# A nanobody against the FAD assembly factor SdhE

Target, SdhE from Alphaproteobacteria: MTDLTPLTEIETLKKAIRYRAEHRGTKEADWLIGGFIRSHISDFSNEEIHHLKSLVDLDDESFFKQVDSPQKPYLMLIQLFKTYKDSL

Starting nanobody, numbered sequentially along the chain: QVQLVETGGGLVQAGGSLRLSCAASGSVSRILKVGWFRQAPGKEREFVATINMFFGSTYYADSVKGRFTISRDNGKNMVYLQMHSLKPEDTAIYYCAARLVGFRGSPDDYGYWGQGTQVTVSS

Computed backbone of the complex, before any changes:
């Protein structure tokens, strides 16, 4: 089960994800969400990168609503994020 | 925090099959990836296969693609490497390794390693 998205497009998505995660507008959100992405961006498949992009694109209110009540396609992404947060 | 134990190695004839098991204990809910690696005498350790424990996605070295399958137990601490169409070139010590959530090393580094299990494929 492989996403055939071209490599250059995936790298562009990863750069956008890193930037948005690190520029949330508060030090706490930058640190937490930015840290999560910095730690794990290389651990995602192409399919997961697409879902991660849409999750990270949410504003902080919507992002943390997903953390509280995760829905598809974010279930495992949120579980990973919570595991990351608990490891700090 | 995590301990890994490989089992299932042994002697098998070329063309044969073998299944390796990796039992994880400790902080297993923190395991992000489990990988299988192998090392033949006089050679560097090489990547074989990996599975993401959150998403189930798998990745294989070209040398084993189509012959080996990595899998896991749902909610259990077991990861398997099913090997088919074995060749003498597959002879090696096989290691399972785990990369935890929050691990700060290189993306290709694994922090926890098993002791290894010998696989010997005779012609």

All structures and binding outcomes here are computed, and none has been measured.

## F54P, S57T and R99V

The nanobody's Phe54, in CDR2, lies against the target's Gln79, Leu80 and Thr83. Ser57 in the same loop hydrogen-bonds to target Glu48, and Arg99 in CDR3 forms a salt bridge with target Asp43. Swapping all three is predicted to impair binding severely, so the starting design remains the baseline. The mutant has no reliable pose. It gives up an aromatic ring and a positive charge together, and no single swap can be blamed.

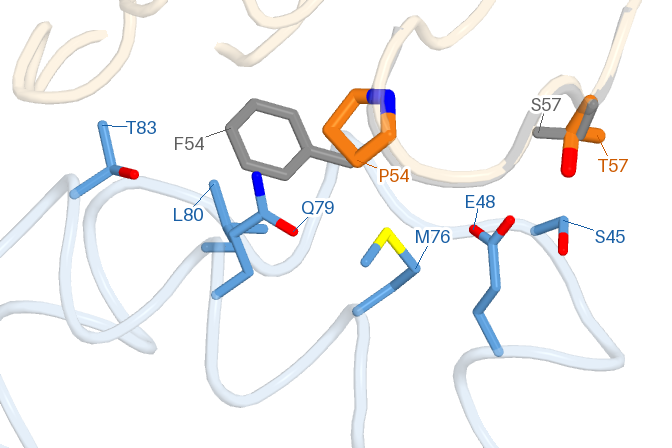
F54P and S57T overlaid on the baseline pose, with old side chains gray, new ones orange, and target residues including Glu48, Gln79 and Leu80 blue. Dashes in these pictures mark polar contacts in a single prediction; the text counts only contacts that most of the models share.

## R99H

This swap changes only Arg99, the partner of the target's Asp43. The mutant is a poorer predicted binder. His99 makes no lasting contact, and the nanobody's Lys33 also stops packing against Asp43. Histidine is shorter and mostly neutral, which probably leaves it unable to sustain the salt bridge.

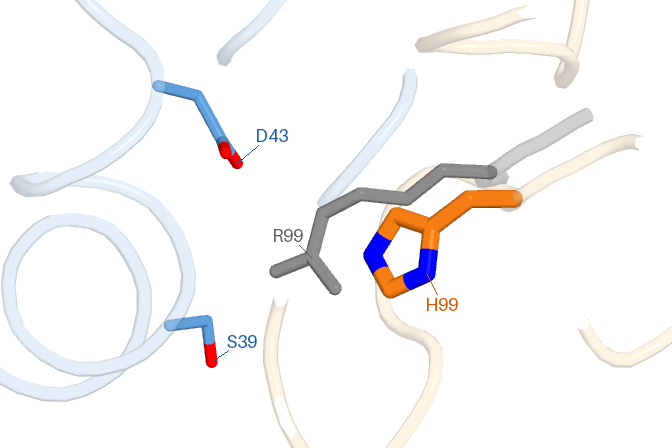
R99H beside target Ser39 and Asp43.

## V101F

Val101 in CDR3 nestles against the target's helical Leu80, Thr83 and Tyr84. With phenylalanine there, the design is far inferior by the score and cannot be placed confidently. The side chain is still hydrophobic, so the likely problem is its bulk.

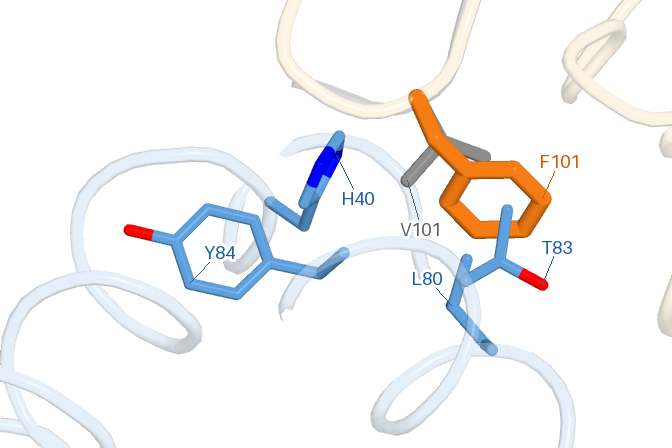
V101F on the baseline pose, with target Leu80, Thr83 and Tyr84.

## S29Y, F54H and S57Y

Ser29 in CDR1 only grazes the target's Thr83, while Phe54 covers the patch around target Leu80 and Ser57 bonds to target Glu48. This mutant is a much poorer predicted binder, and its docking is uncertain. A more polar ring at 54 or crowding by either tyrosine could be responsible.

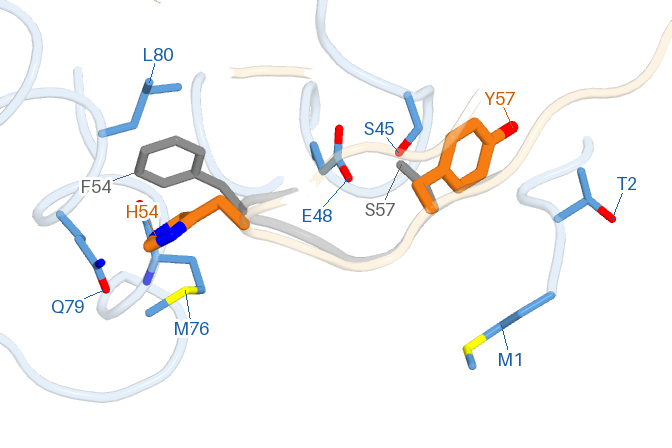
F54H and S57Y on the baseline pose, near target Glu48, Met76 and Leu80.

## K33G, S57V and V101I

Lys33 in CDR1 packs against and salt-bridges the target's Asp43. It changes here along with Ser57, the partner of target Glu48, and Val101, which touches target Leu80, Thr83 and Tyr84. Predicted binding is greatly impaired, and no dependable pose emerges. Glycine and valine cannot make the original side-chain bonds, so this says little about isoleucine at 101 alone.

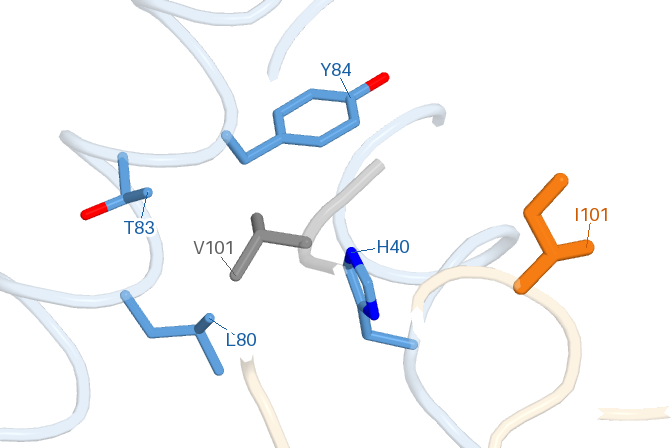
V101I on the baseline pose, among target His40, Leu80, Thr83 and Tyr84.

## F54W

Tryptophan replaces Phe54 over the target's Gln79, Leu80 and Thr83. By the score, the mutant is far inferior. Yet Trp54 keeps these neighbors and reaches target Met76 as well, so the contacts do not explain the loss. The larger ring may simply fit less well.

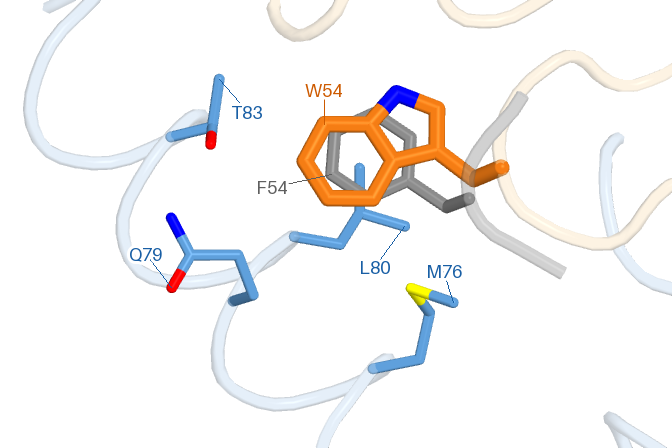
F54W against target Met76, Gln79, Leu80 and Thr83.

## V101S

Serine takes the place of Val101 against the target's Leu80, Thr83 and Tyr84. The swap is predicted to impair binding heavily, and the placement becomes unreliable. Since phenylalanine also does badly, this spot seems to need a side chain that is both nonpolar and compact.

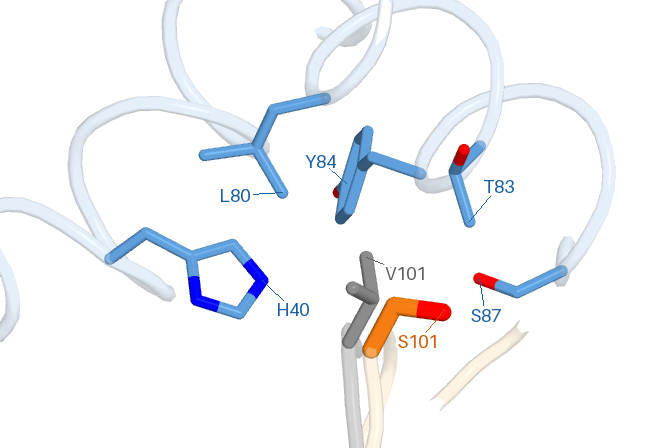
V101S on the baseline pose, facing target Leu80, Thr83 and Tyr84.

## L32F, M53T and G105S

Leu32 in CDR1 rests on the target's Asp43 and Leu80, whereas Met53 in CDR2 and Gly105 in CDR3 make no persistent contact. The result is a much poorer predicted binder without a trustworthy pose. A rigid ring at 32 may crowd the interface, though the other swaps could alter loop shape.

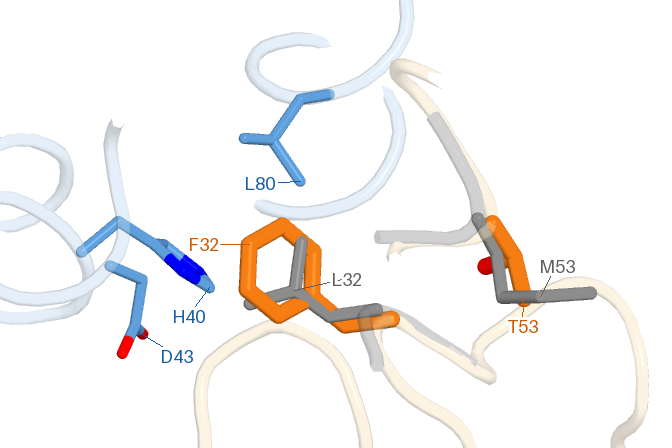
L32F and M53T, with target His40, Asp43 and Leu80.

## G102S

Gly102 in CDR3 hydrogen-bonds through its backbone to the target's His40. Serine leaves predicted binding essentially unchanged, and the baseline stands. Ser102 loses that bond and only brushes target His40, Tyr84 and Ser87. There appears to be room for a small side chain, but no benefit.

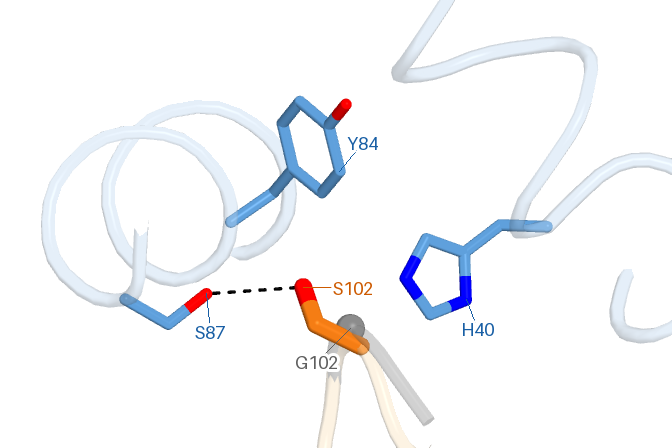
G102S near target His40, Tyr84 and Ser87.

## L32Q

Leu32, lying on the target's Asp43 and Leu80, now changes alone. The glutamine mutant is far inferior by the score, with no well-defined docking. Its amide is probably a poor substitute for hydrocarbon against Leu80.

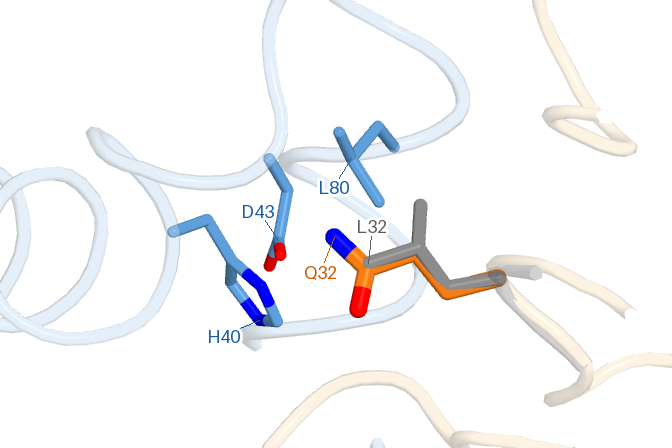
L32Q on the baseline pose, beside target His40, Asp43 and Leu80.

## S29T, K33H and F54K

These swaps involve Ser29 at the fringe of target Thr83, Lys33 paired with target Asp43, and Phe54 on the Leu80 patch. Together they are predicted to impair binding drastically, leaving the pose in doubt. Removing the charge beside Asp43 and adding one over a largely nonpolar surface are both plausible causes.

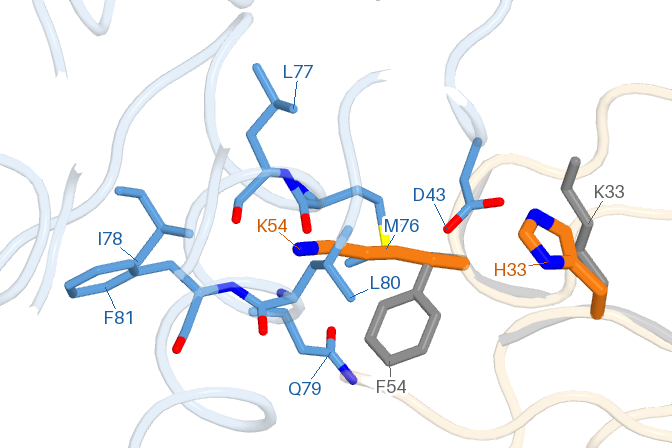
F54K and K33H on the baseline pose, near target Asp43, Met76 and Leu80.

## R30Y, F54Y and V101N

Arg30 in CDR1 leans on the target's Ser87, while Phe54 and Val101 share target Leu80 and Thr83. This combination makes a far poorer predicted binder that lacks a convincing pose. Asparagine at 101 recalls the polar serine swap, although either tyrosine may contribute.

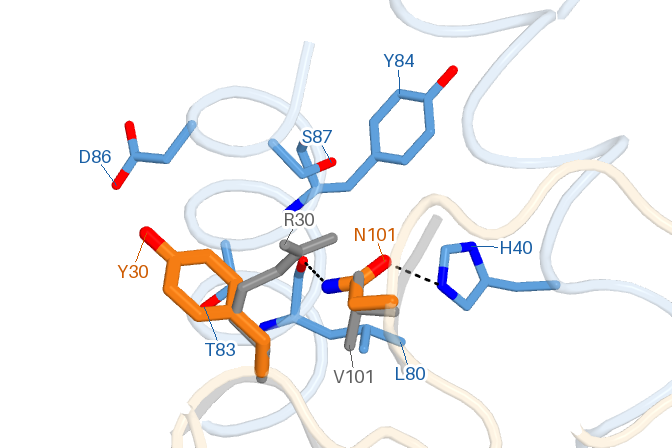
V101N and R30Y, with target Leu80, Thr83, Tyr84 and Ser87.

## R30K, N52F and V101K

Asn52 in CDR2 hydrogen-bonds to the backbone of the target's Asp43. It is swapped along with Arg30, on target Ser87, and Val101, on target Leu80, Thr83 and Tyr84. The mutant is greatly inferior by the score, and its position is unresolved. Phenylalanine cannot make the asparagine's bond and lysine seems ill suited to the valine's site, but their effects cannot be separated.

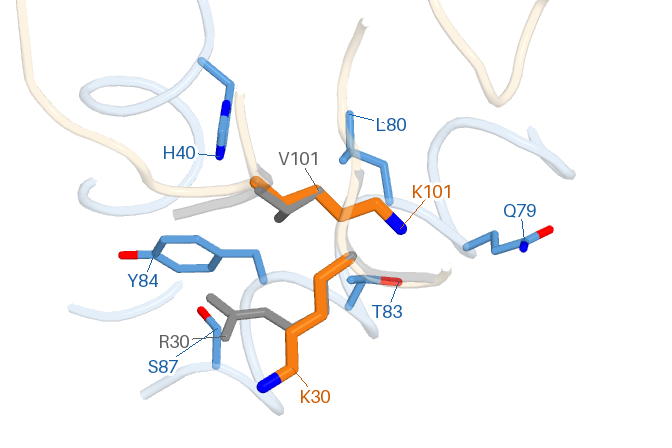
V101K and R30K on the baseline pose, near target Leu80, Tyr84 and Ser87.

## F103P

Phe103 in CDR3 has no consistent contact with the target. Proline is predicted to improve binding, and this mutant becomes the baseline. Pro103 packs against target Tyr84 and Leu88, extending the hydrophobic contact beside the nanobody's Val101. Its compact ring probably suits this surface and may also steady the loop.

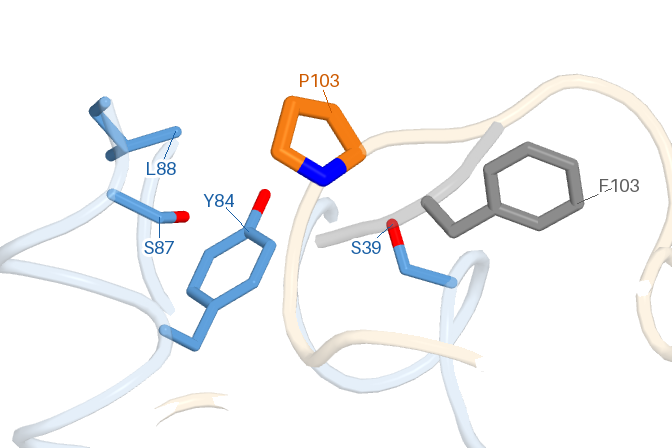
F103P with the earlier nanobody overlaid on the new pose, beside target Tyr84 and Leu88.

## F54M, S57T and R104G

In this baseline, Phe54 covers the target's Met76, Gln79, Leu80 and Thr83, Ser57 just reaches target Glu48, and Arg104 in CDR3 skims target Ser39 and Asp43. The triple mutant is a poorer predicted binder and is set aside.

Met54 retains only Gln79 and Leu80, and the nanobody's Leu32 loses its packing on Leu80. Thr57 lightly touches target Ser45 and Glu48, while Gly104 gains a backbone hydrogen bond to Ser39. The thinner hydrophobic packing plausibly outweighs that bond.

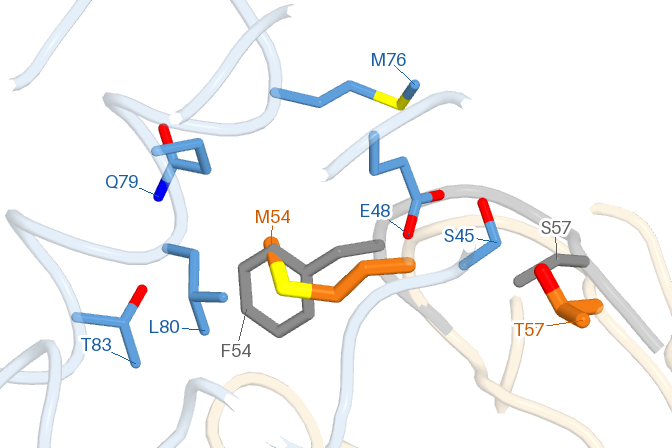
F54M and S57T, with target Glu48, Met76, Gln79, Leu80 and Thr83.

## L32M, R99K and D109R

Leu32 sits on the target's Asp43 and Leu80, Arg99 salt-bridges Asp43, and Asp109 in CDR3 has no stable target contact. The mutant is superior by the score, so all three swaps enter the baseline.

Met32 keeps the leucine's partners and adds target His40, perhaps because it is nonpolar like leucine but more flexible. Lys99 preserves the salt bridge that histidine lost and also packs against Asp43. Arg109 still makes no lasting contact. The gain cannot be assigned to any one swap.

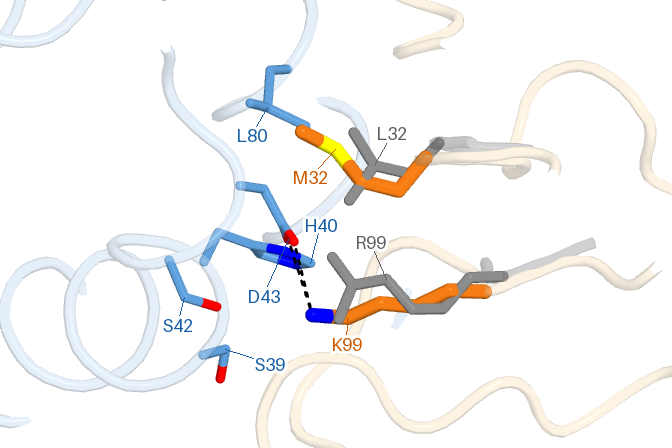
L32M and R99K around target His40, Asp43 and Leu80.

## F54E, L100G and P103I

Phe54 covers the target's Leu80 patch, Leu100 in CDR3 glances off target His40, and Pro103 rests on target Tyr84 and Leu88. This mutant is a much poorer predicted binder with no credible pose. A carboxylate on the nonpolar patch is one suspect, and a looser CDR3, from gaining glycine and losing proline, is another.

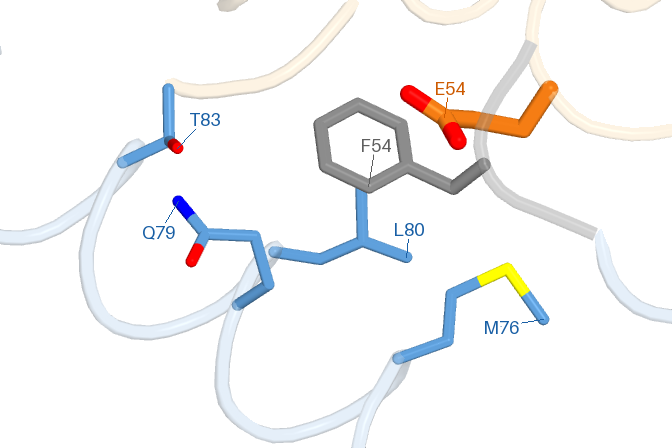
F54E near target Met76, Gln79, Leu80 and Thr83.

## R104T

Arg104 makes only marginal contact with the target's Ser39. Threonine gives a better predicted binder and is carried forward. Thr104 packs on Ser39 and hydrogen-bonds to it through the backbone, as Gly104 did, suggesting that a smaller residue lets the loop approach.

Elsewhere in the nanobody, Lys99 gains a hydrogen bond to the Ser39 backbone and Asp108 gains one to target Ser42. These appear to outweigh Phe55's lost contact with target Leu80.

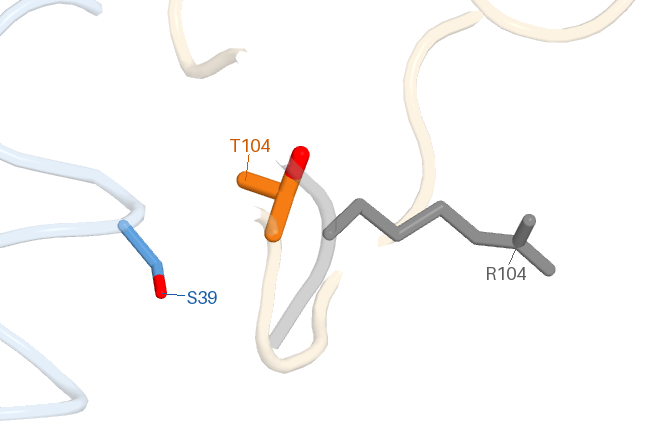
R104T beside target Ser39.

## R30M

Arg30 now only skirts the target's Thr83 and Ser87. Methionine is about equal by the score, so the baseline keeps arginine. Met30 does pack on both residues, but contact at this edge seems to add little.

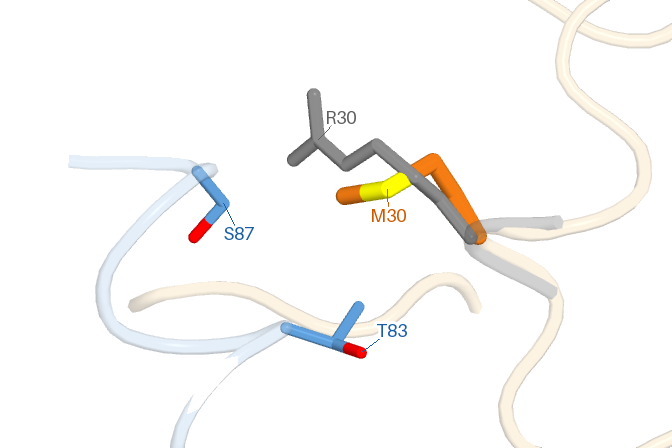
R30M with target Thr83 and Ser87.

## The resulting design and what SdhE wants

The best design carries L32M, R99K, F103P, R104T and D109R. It is a far better predicted binder than the start, with a confidently modelled interface.

Final sequence: QVQLVETGGGLVQAGGSLRLSCAASGSVSRIMKVGWFRQAPGKEREFVATINMFFGSTYYADSVKGRFTISRDNGKNMVYLQMHSLKPEDTAIYYCAAKLVGPTGSPDRYGYWGQGTQVTVSS

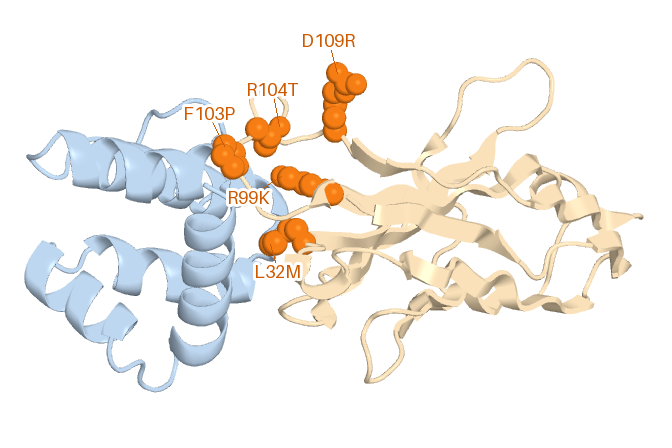
The final complex, with the target pale blue, the nanobody pale orange, and side chains that differ from the start as orange spheres.

The predictions favor closely fitted nonpolar side chains along the target's surface from Met76 to Leu88. On the nanobody, that means phenylalanine at 54, valine at 101, proline at 103, and methionine or leucine at 32. The nanobody's Phe55, never swapped, covers target Phe44, Glu48, Met76 and Leu77.

Around the target's Asp43, they favor long, positive side chains: lysine at nanobody position 33 and lysine or arginine at 99. A small residue at 104, threonine here, suits target Ser39. The modelled hydrogen bonds also join nanobody Asn52 to the target's Asp43 backbone, Ser57 to Glu48, Gly102 to His40 and Asp108 to Ser42, though the Gly102 bond appears dispensable.

The single swaps argue against larger aromatics at nanobody positions 54 and 101, polar residues at 32 and 101, and losing the charge at 99. Extra contact alone, as with Trp54 or Met30, need not improve predicted binding.